# Designing a nanobody against ferrous iron transport protein A

The target is ferrous iron transport protein A from a Phycisphaerales bacterium.

Target sequence: MTEAPGLTTQHQATTRLTQLKRGQRGIVVEASLDASDAALLRAMGLCAAAKVRLCRAGEPCIVAVDCGCGGQCRIGLARPLAERIMVRVDN

Starting nanobody, numbered sequentially along the chain: EVQLVESGGGLVQPGGSLRLSCVGSGRIDDMDYMGWYRQAPGQEPEFLARIFSNGRTEYADSVKGRFTISRDLAKSTVYLQMDYLKPEDTAVYYCNAGKPRGQISAWGQGTQVTVSS

Predicted complex (target, then binder):
Amino acid sequence: MTEAPGLTTQHQATTRLTQLKRGQRGIVVEASLDASDAALLRAMGLCAAAKVRLCRAGEPCIVAVDCGCGGQCRIGLARPLAERIMVRVDN
Amino acid sequence: EVQLVESGGGLVQPGGSLRLSCVGSGRIDDMDYMGWYRQAPGQEPEFLARIFSNGRTEYADSVKGRFTISRDLAKSTVYLQMDYLKPEDTAVYYCNAGKPRGQISAWGQGTQVTVSS
Repeated sequence: MTEAPGLTTQHQATTRLTQLKRGQRGIVVEASLDASDAALLRAMGLCAAAKVRLCRAGEPCIVAVDCGCGGQCRIGLARPLAERIMVRVDN
Repeated sequence: EVQLVESGGGLVQPGGSLRLSCVGSGRIDDMDYMGWYRQAPGQEPEFLARIFSNGRTEYADSVKGRFTISRDLAKSTVYLQMDYLKPEDTAVYYCNAGKPRGQISAWGQGTQVTVSS
């Protein structure tokens, strides 16, 4: 079983959400959040495998999430929380 | 899912007025406030006003007396009445919703307000 086959091909390098550049896209791979924050983020569309785009780094960190409603859902995250969200860069 | 959609922006002459609207949907009832920020190009977002679920309001000093926040609970809608507009008010206006000191908030796409003669 290959748990993280990115030994040689993680060209989609995993990084913190806060390390994306403005406008850069990523796919959420994990988040180290307590249950209540995780539930709220999931309800807002930010869950595992979610496609996100960094709209603004800083405080708050604002990301657009590709939601199924045909629009962009924008989530503001306090920087310490955003630093606990890991993304794979998606050009 | 929480979505916020702003409307009511546009071009207005100095001294004029505009009323912005923000419609919330999804789990918006889990939020303790709805409010407004604005951002001009190259600047950080500026807090303007918010209204809490109990009806209490807060305003930035820069807009007190000129801007008024209000709401229609039945429509999950918050309004920003902007009077005596100045060229310095030109910005994209964003609706947001969240909890006091919470780490997670919802933001809209923004609506452009341009104050120019």

All structures and binding outcomes here are computed from models of the two proteins together, and none has been measured.

## CDR3 along the target's strand and helices

The binder's Ser105, in CDR3, pairs backbone to backbone with the target's strand residue Gly76 and makes a second hydrogen bond to that backbone. What happens with phenylalanine in place of Ser105?

Result: The replacement is predicted to destabilize the complex severely, and the binder has no reliable placement. A large ring probably cannot fit where the two backbones run so close.

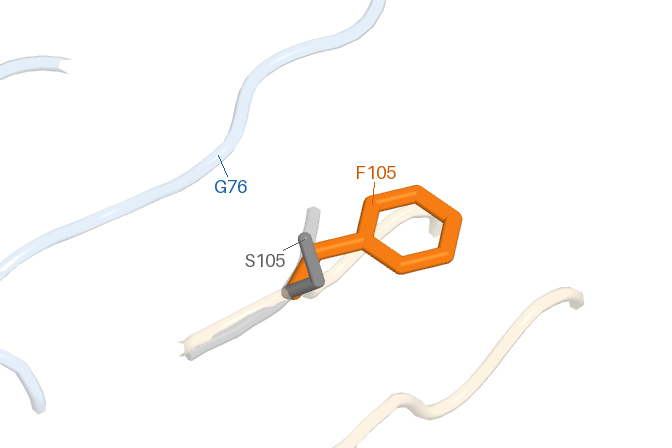
Phenylalanine in place of Ser105, overlaid on the parent's pose near Gly76, with the old side chain gray, the new one orange and the target blue. Dashes in these pictures mark polar contacts in a single prediction; the text follows the consensus of the predictions, so the two can differ.

Next door, the binder's Ile104 rests against Asp37, Leu40, Leu41, Met44 and Leu81, a mostly hydrophobic patch on the target's helices. How does methionine in place of Ile104 fare?

Result: This design is a poorer predicted binder. Methionine reaches the target's Leu77 but loses Met44, suggesting that a flexible, unbranched chain fills the patch less snugly.

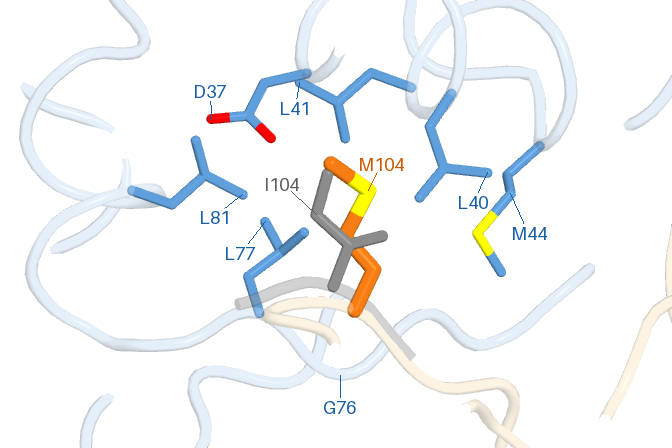
Methionine in place of Ile104, with the target's Asp37, Leu40, Leu41, Met44, Leu77 and Leu81.

Gly102, earlier in CDR3, has no lasting contact with the target. What does serine in place of Gly102 do?

Result: The modelled interface improves, and this design becomes the parent, the one on which further replacements are made. Serine only grazes the target's Leu40, and the binder's Ser105 loses its second hydrogen bond, so contacts hardly explain the gain. Serine may help by making the loop less floppy.

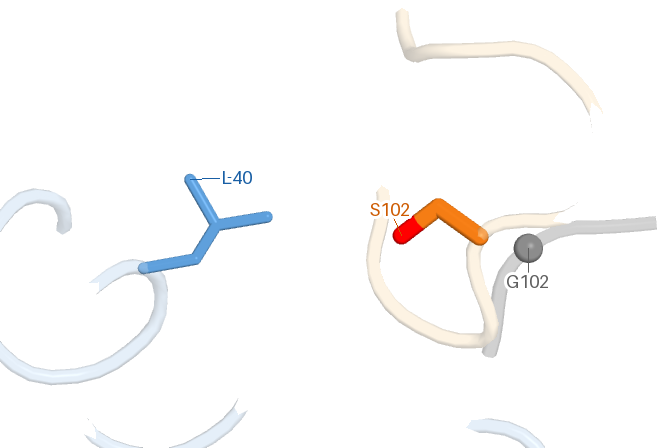
Serine in place of Gly102, beside the target's Leu40.

In this parent, Ile104 touches the target's Leu77 as well as Asp37, Leu40, Leu41, Met44 and Leu81. What follows from arginine in place of Ile104?

Result: Arginine is expected to hurt badly, and the model finds no convincing arrangement of the complex. Burying a charge among leucines is probably too costly, even with the target's Asp37 nearby.

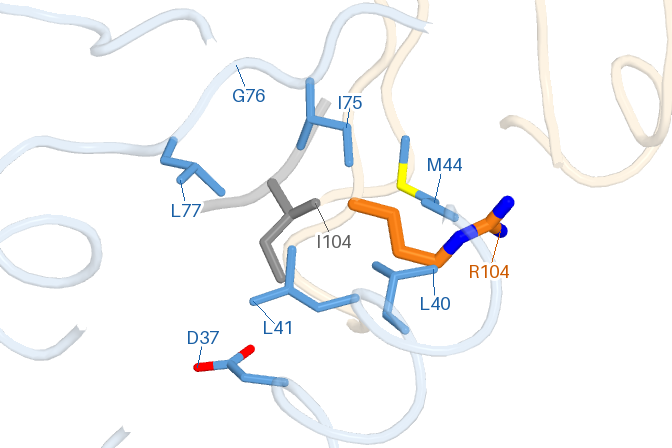
Arginine in place of Ile104, overlaid on the parent's pose near the target's Asp37, Leu40, Leu41 and Met44.

Leucine has the same atoms as isoleucine but branches one carbon farther out. How does the same patch respond to leucine in place of Ile104?

Result: The modelled interface deteriorates sharply. Leucine keeps the target's four leucines within reach but loses Asp37 and Met44. As with methionine, hydrophobicity alone falls short, so isoleucine's shape seems to matter.

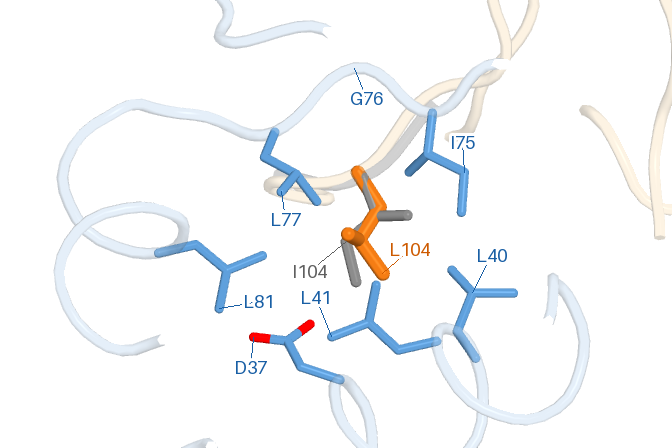
Leucine in place of Ile104, with the target's Asp37, Leu40, Leu41, Leu77 and Leu81.

Ala106, at the end of CDR3, lightly brushes the target's Met44 and Arg74. What comes of tyrosine in place of Ala106?

Result: The design is a much poorer predicted binder. Tyrosine lies against the target's Met44 and Cys73, while the binder's Glu1 loses its backbone hydrogen bond to the target's Ala43. The ring may make room for itself by disturbing its neighbours.

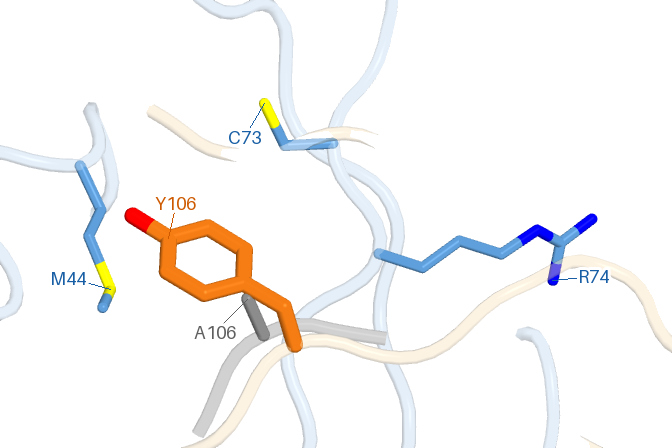
Tyrosine in place of Ala106, with the target's Met44, Cys73 and Arg74.

## CDR1 and CDR3 around the target's Leu40 and Gly76

The binder's Met31, in CDR1, touched the target's Met44 in the starting design but has no steady partner in the parent. What is the effect of leucine in place of Met31?

Result: Leucine is predicted to stabilize the complex and is carried forward. It makes only glancing contact with the target's Leu40, too little for a firm explanation. A less flexible hydrophobic side chain may help settle CDR1.

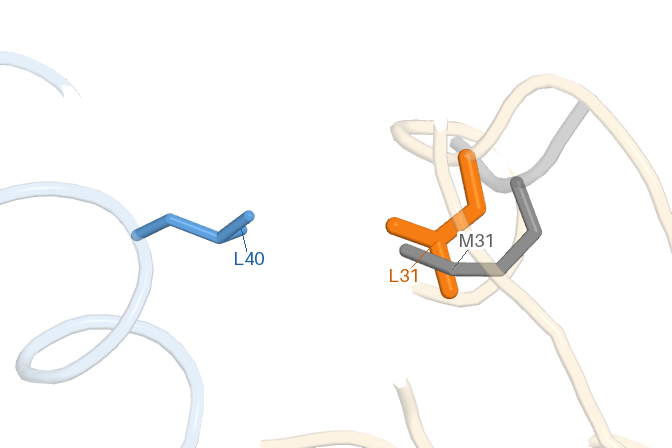
Leucine in place of Met31, beside the target's Leu40.

With Leu31 and Ser102 present, the binder's Ser105 holds the target's Gly76 through its backbone alone. How does phenylalanine in place of Ser105 behave in this setting?

Result: Again it is expected to hurt greatly, leaving the binder without a dependable position. Serine's second hydrogen bond was already gone, so crowding is the likelier cause.

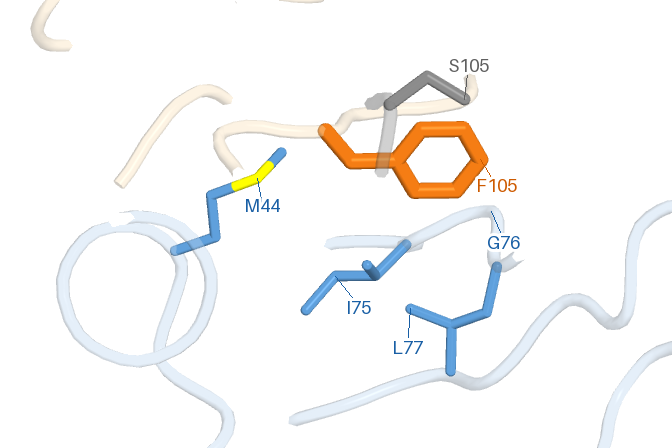
Phenylalanine in place of Ser105, overlaid on the parent's pose near the target's Met44, Ile75, Gly76 and Leu77.

The binder's Ser102 just skims the target's hydrophobic Leu40. What happens with isoleucine in place of Ser102?

Result: A large destabilization of the complex is predicted. Isoleucine touches Leu40 no more firmly, and the binder's Gln103 loses contact with the target's Leu81. A bulky, branched residue may distort a loop that accommodates glycine or serine.

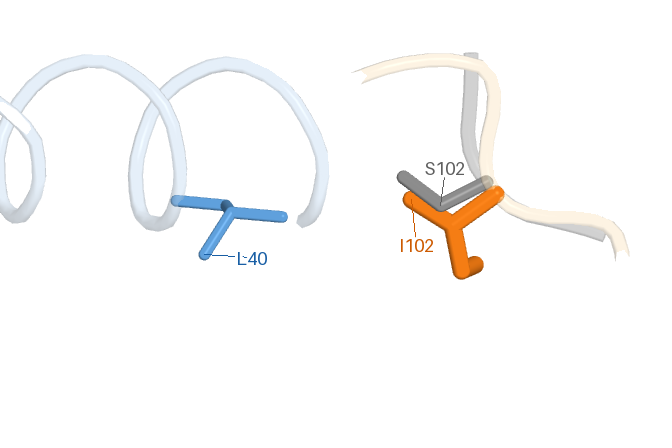
Isoleucine in place of Ser102, beside the target's Leu40.

Leucine is hydrophobic like phenylalanine, but smaller. What does leucine in place of Ser105, the backbone partner of the target's Gly76, bring?

Result: The modelled interface deteriorates drastically, and no trustworthy binding arrangement emerges. Even without a ring, the side chain appears too broad for this spot.

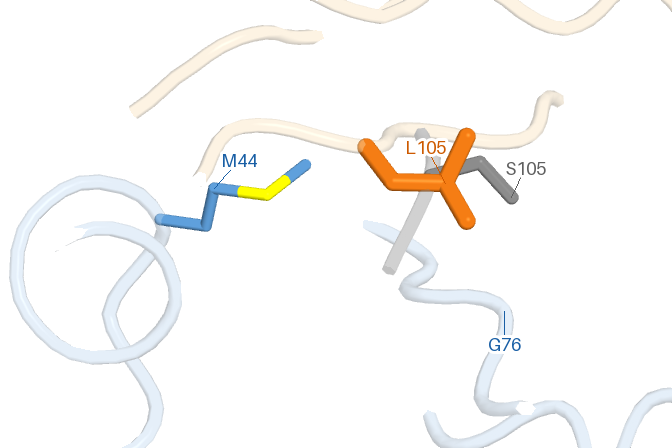
Leucine in place of Ser105, overlaid on the parent's pose near the target's Met44 and Gly76.

Back in CDR1, the binder's Asp30 makes no consistent contact with the target. How does leucine in place of Asp30 fare?

Result: This is a better predicted binder and becomes the parent. Leu30 settles against the target's Leu40, although the binder's Ile104 no longer touches Leu77. Trading a charge for a hydrophobic side chain plausibly covers more of this nonpolar helix face.

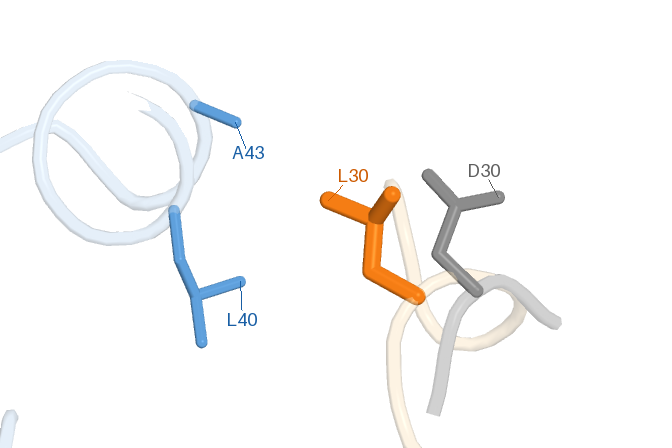
Leucine in place of Asp30, with the target's Leu40 and Ala43.

## CDR3 along the target's stretch from Arg74 to Leu81

The binder's Ser105 still pairs with the target's Gly76. Valine is only modestly larger and is common in strands, so what does valine in place of Ser105 do?

Result: Valine is predicted to destabilize the complex heavily, and the binder's placement becomes uncertain. Even one nonpolar branch close to the backbone seems to be too much.

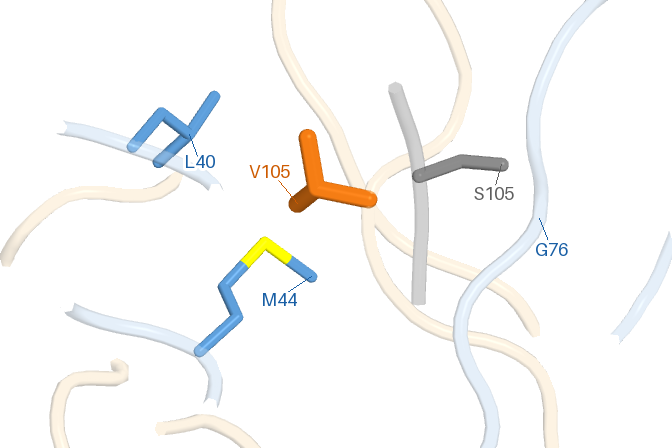
Valine in place of Ser105, overlaid on the parent's pose near the target's Leu40, Met44 and Gly76.

The binder's Gln103 forms a backbone hydrogen bond with the target's Ala78 and leans on Ala78 and Leu81. What changes with methionine in place of Gln103?

Result: Predicted binding is about the same, and the parent stays. Methionine keeps these contacts and adds the target's Pro80. The backbone bond, which needs no particular side chain, may be what counts here.

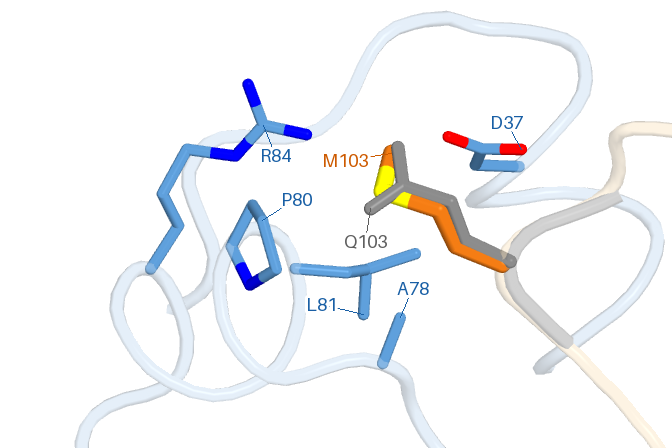
Methionine in place of Gln103, with the target's Asp37, Ala78, Pro80, Leu81 and Arg84.

Ala106 remains in faint contact with the target's Met44 and Arg74. What is the effect of a flexible, polar glutamine in place of Ala106?

Result: It is expected to hurt substantially. Glutamine presses on Met44 and forms a hydrogen bond to the backbone of Arg74, but these apparently do not repay the cost of fitting a longer side chain.

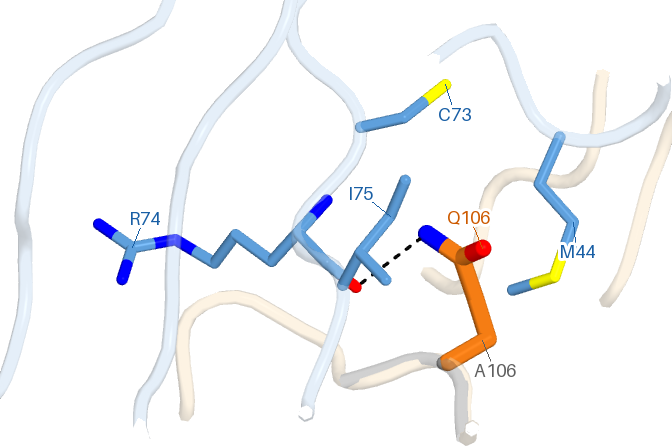
Glutamine in place of Ala106, with the target's Met44, Cys73, Arg74 and Ile75.

An aromatic ring would present a broader surface where Gln103 meets the target's Ala78 and Leu81. How does tyrosine in place of Gln103 fare?

Result: The modelled interface is about as good as before, and tyrosine is not kept. It preserves the backbone bond and both contacts and adds the target's Pro80, while the binder's framework Gln109 loses the target's Arg74. This position seems open enough to accept bulk without rewarding it.

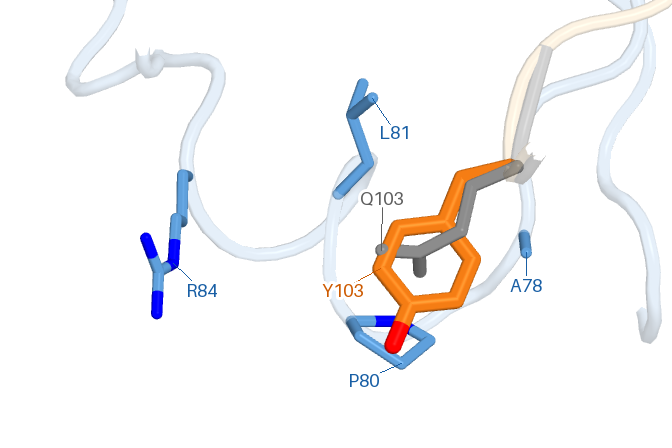
Tyrosine in place of Gln103, with the target's Ala78, Pro80, Leu81 and Arg84.

Proline restricts the backbone and has no amide hydrogen to donate. Given Gln103's backbone bond to the target's Ala78, what happens with proline in place of Gln103?

Result: The predicted stability of the complex hardly changes, so glutamine stays. Proline touches the target's Asp37 and Leu81 and keeps the bond to Ala78, which implies that the binder supplies its carbonyl oxygen.

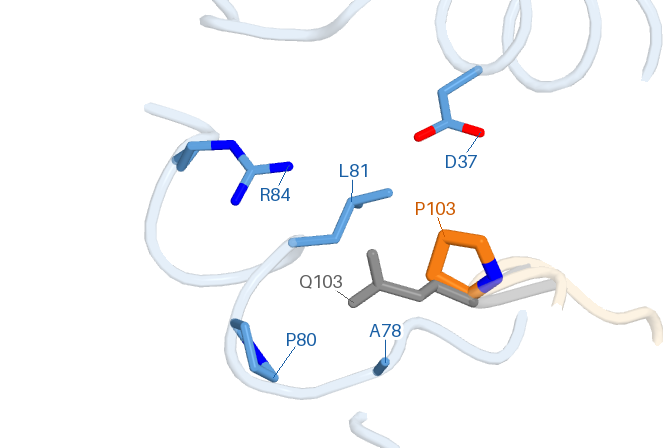
Proline in place of Gln103, with the target's Asp37, Ala78, Pro80, Leu81 and Arg84.

Arginine is long and charged, but slender near its backbone. What comes of arginine in place of Ser105, opposite the target's Gly76?

Result: The design is a poorer predicted binder, though the loss is smaller than with phenylalanine, leucine or valine. The backbone bond to Gly76 survives. The binder's Ile104 and Trp107 pick up contacts with the target's Leu77 and Arg74 respectively, while Gln103 loses Leu81. Arginine may bend out toward solvent, relieving only part of the crowding.

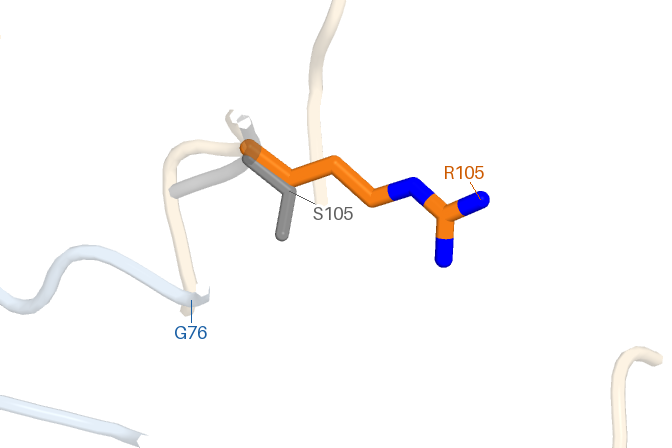
Arginine in place of Ser105, beside the target's Gly76.

The target's Met44, which Ala106 brushes along with Arg74, is hydrophobic. How does isoleucine in place of Ala106 fare beside it?

Result: The modelled interface deteriorates markedly, despite isoleucine resting on the target's Met44 and Ile75. Aromatic, polar and aliphatic replacements all fare badly here, which points to size as the likely limit.

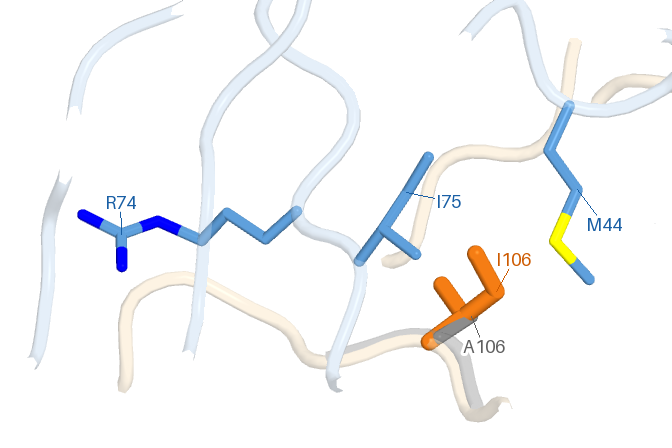
Isoleucine in place of Ala106, with the target's Met44, Arg74 and Ile75.

## The whole interface

The best design carries leucine in place of Asp30, leucine in place of Met31 and serine in place of Gly102. It is a far better predicted binder than the starting nanobody, and its interface is modelled with confidence.

Its sequence: EVQLVESGGGLVQPGGSLRLSCVGSGRIDLLDYMGWYRQAPGQEPEFLARIFSNGRTEYADSVKGRFTISRDLAKSTVYLQMDYLKPEDTAVYYCNAGKPRSQISAWGQGTQVTVSS

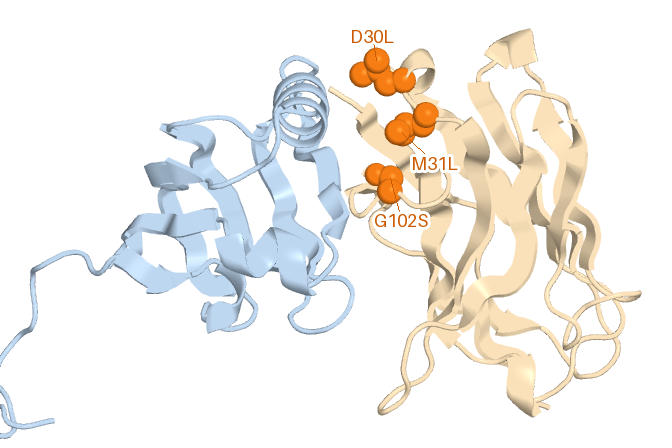
The whole final complex, with the target pale blue, the binder pale orange and the side chains that differ from the start as orange spheres.

What does this target want from a binder? The predictions favor a chain that runs along its strand, with backbone hydrogen bonds from the binder's Gln103, Ser105 and Trp107 to the target's Ala78, Gly76 and Arg74. The framework adds support that no replacement tested. Trp107 rests on the target's Pro60 and Ile62, the binder's Glu44 forms a salt bridge with the target's Arg56, and Glu1 bonds to the backbone of the target's Ala43.

On the helical patch, the predictions favor isoleucine at binder position 104 over leucine, methionine or arginine. They also favor leucines at 30 and 31 and a small serine at 102, all near the target's Leu40. Position 103 is permissive, taking glutamine, methionine, tyrosine or proline about equally.

The things to avoid are a charge at 104, a bulky branched residue at 102, and side chains larger than serine at 105 or alanine at 106. At these last two positions, the models prefer a compact residue even when a bigger one brings new contacts.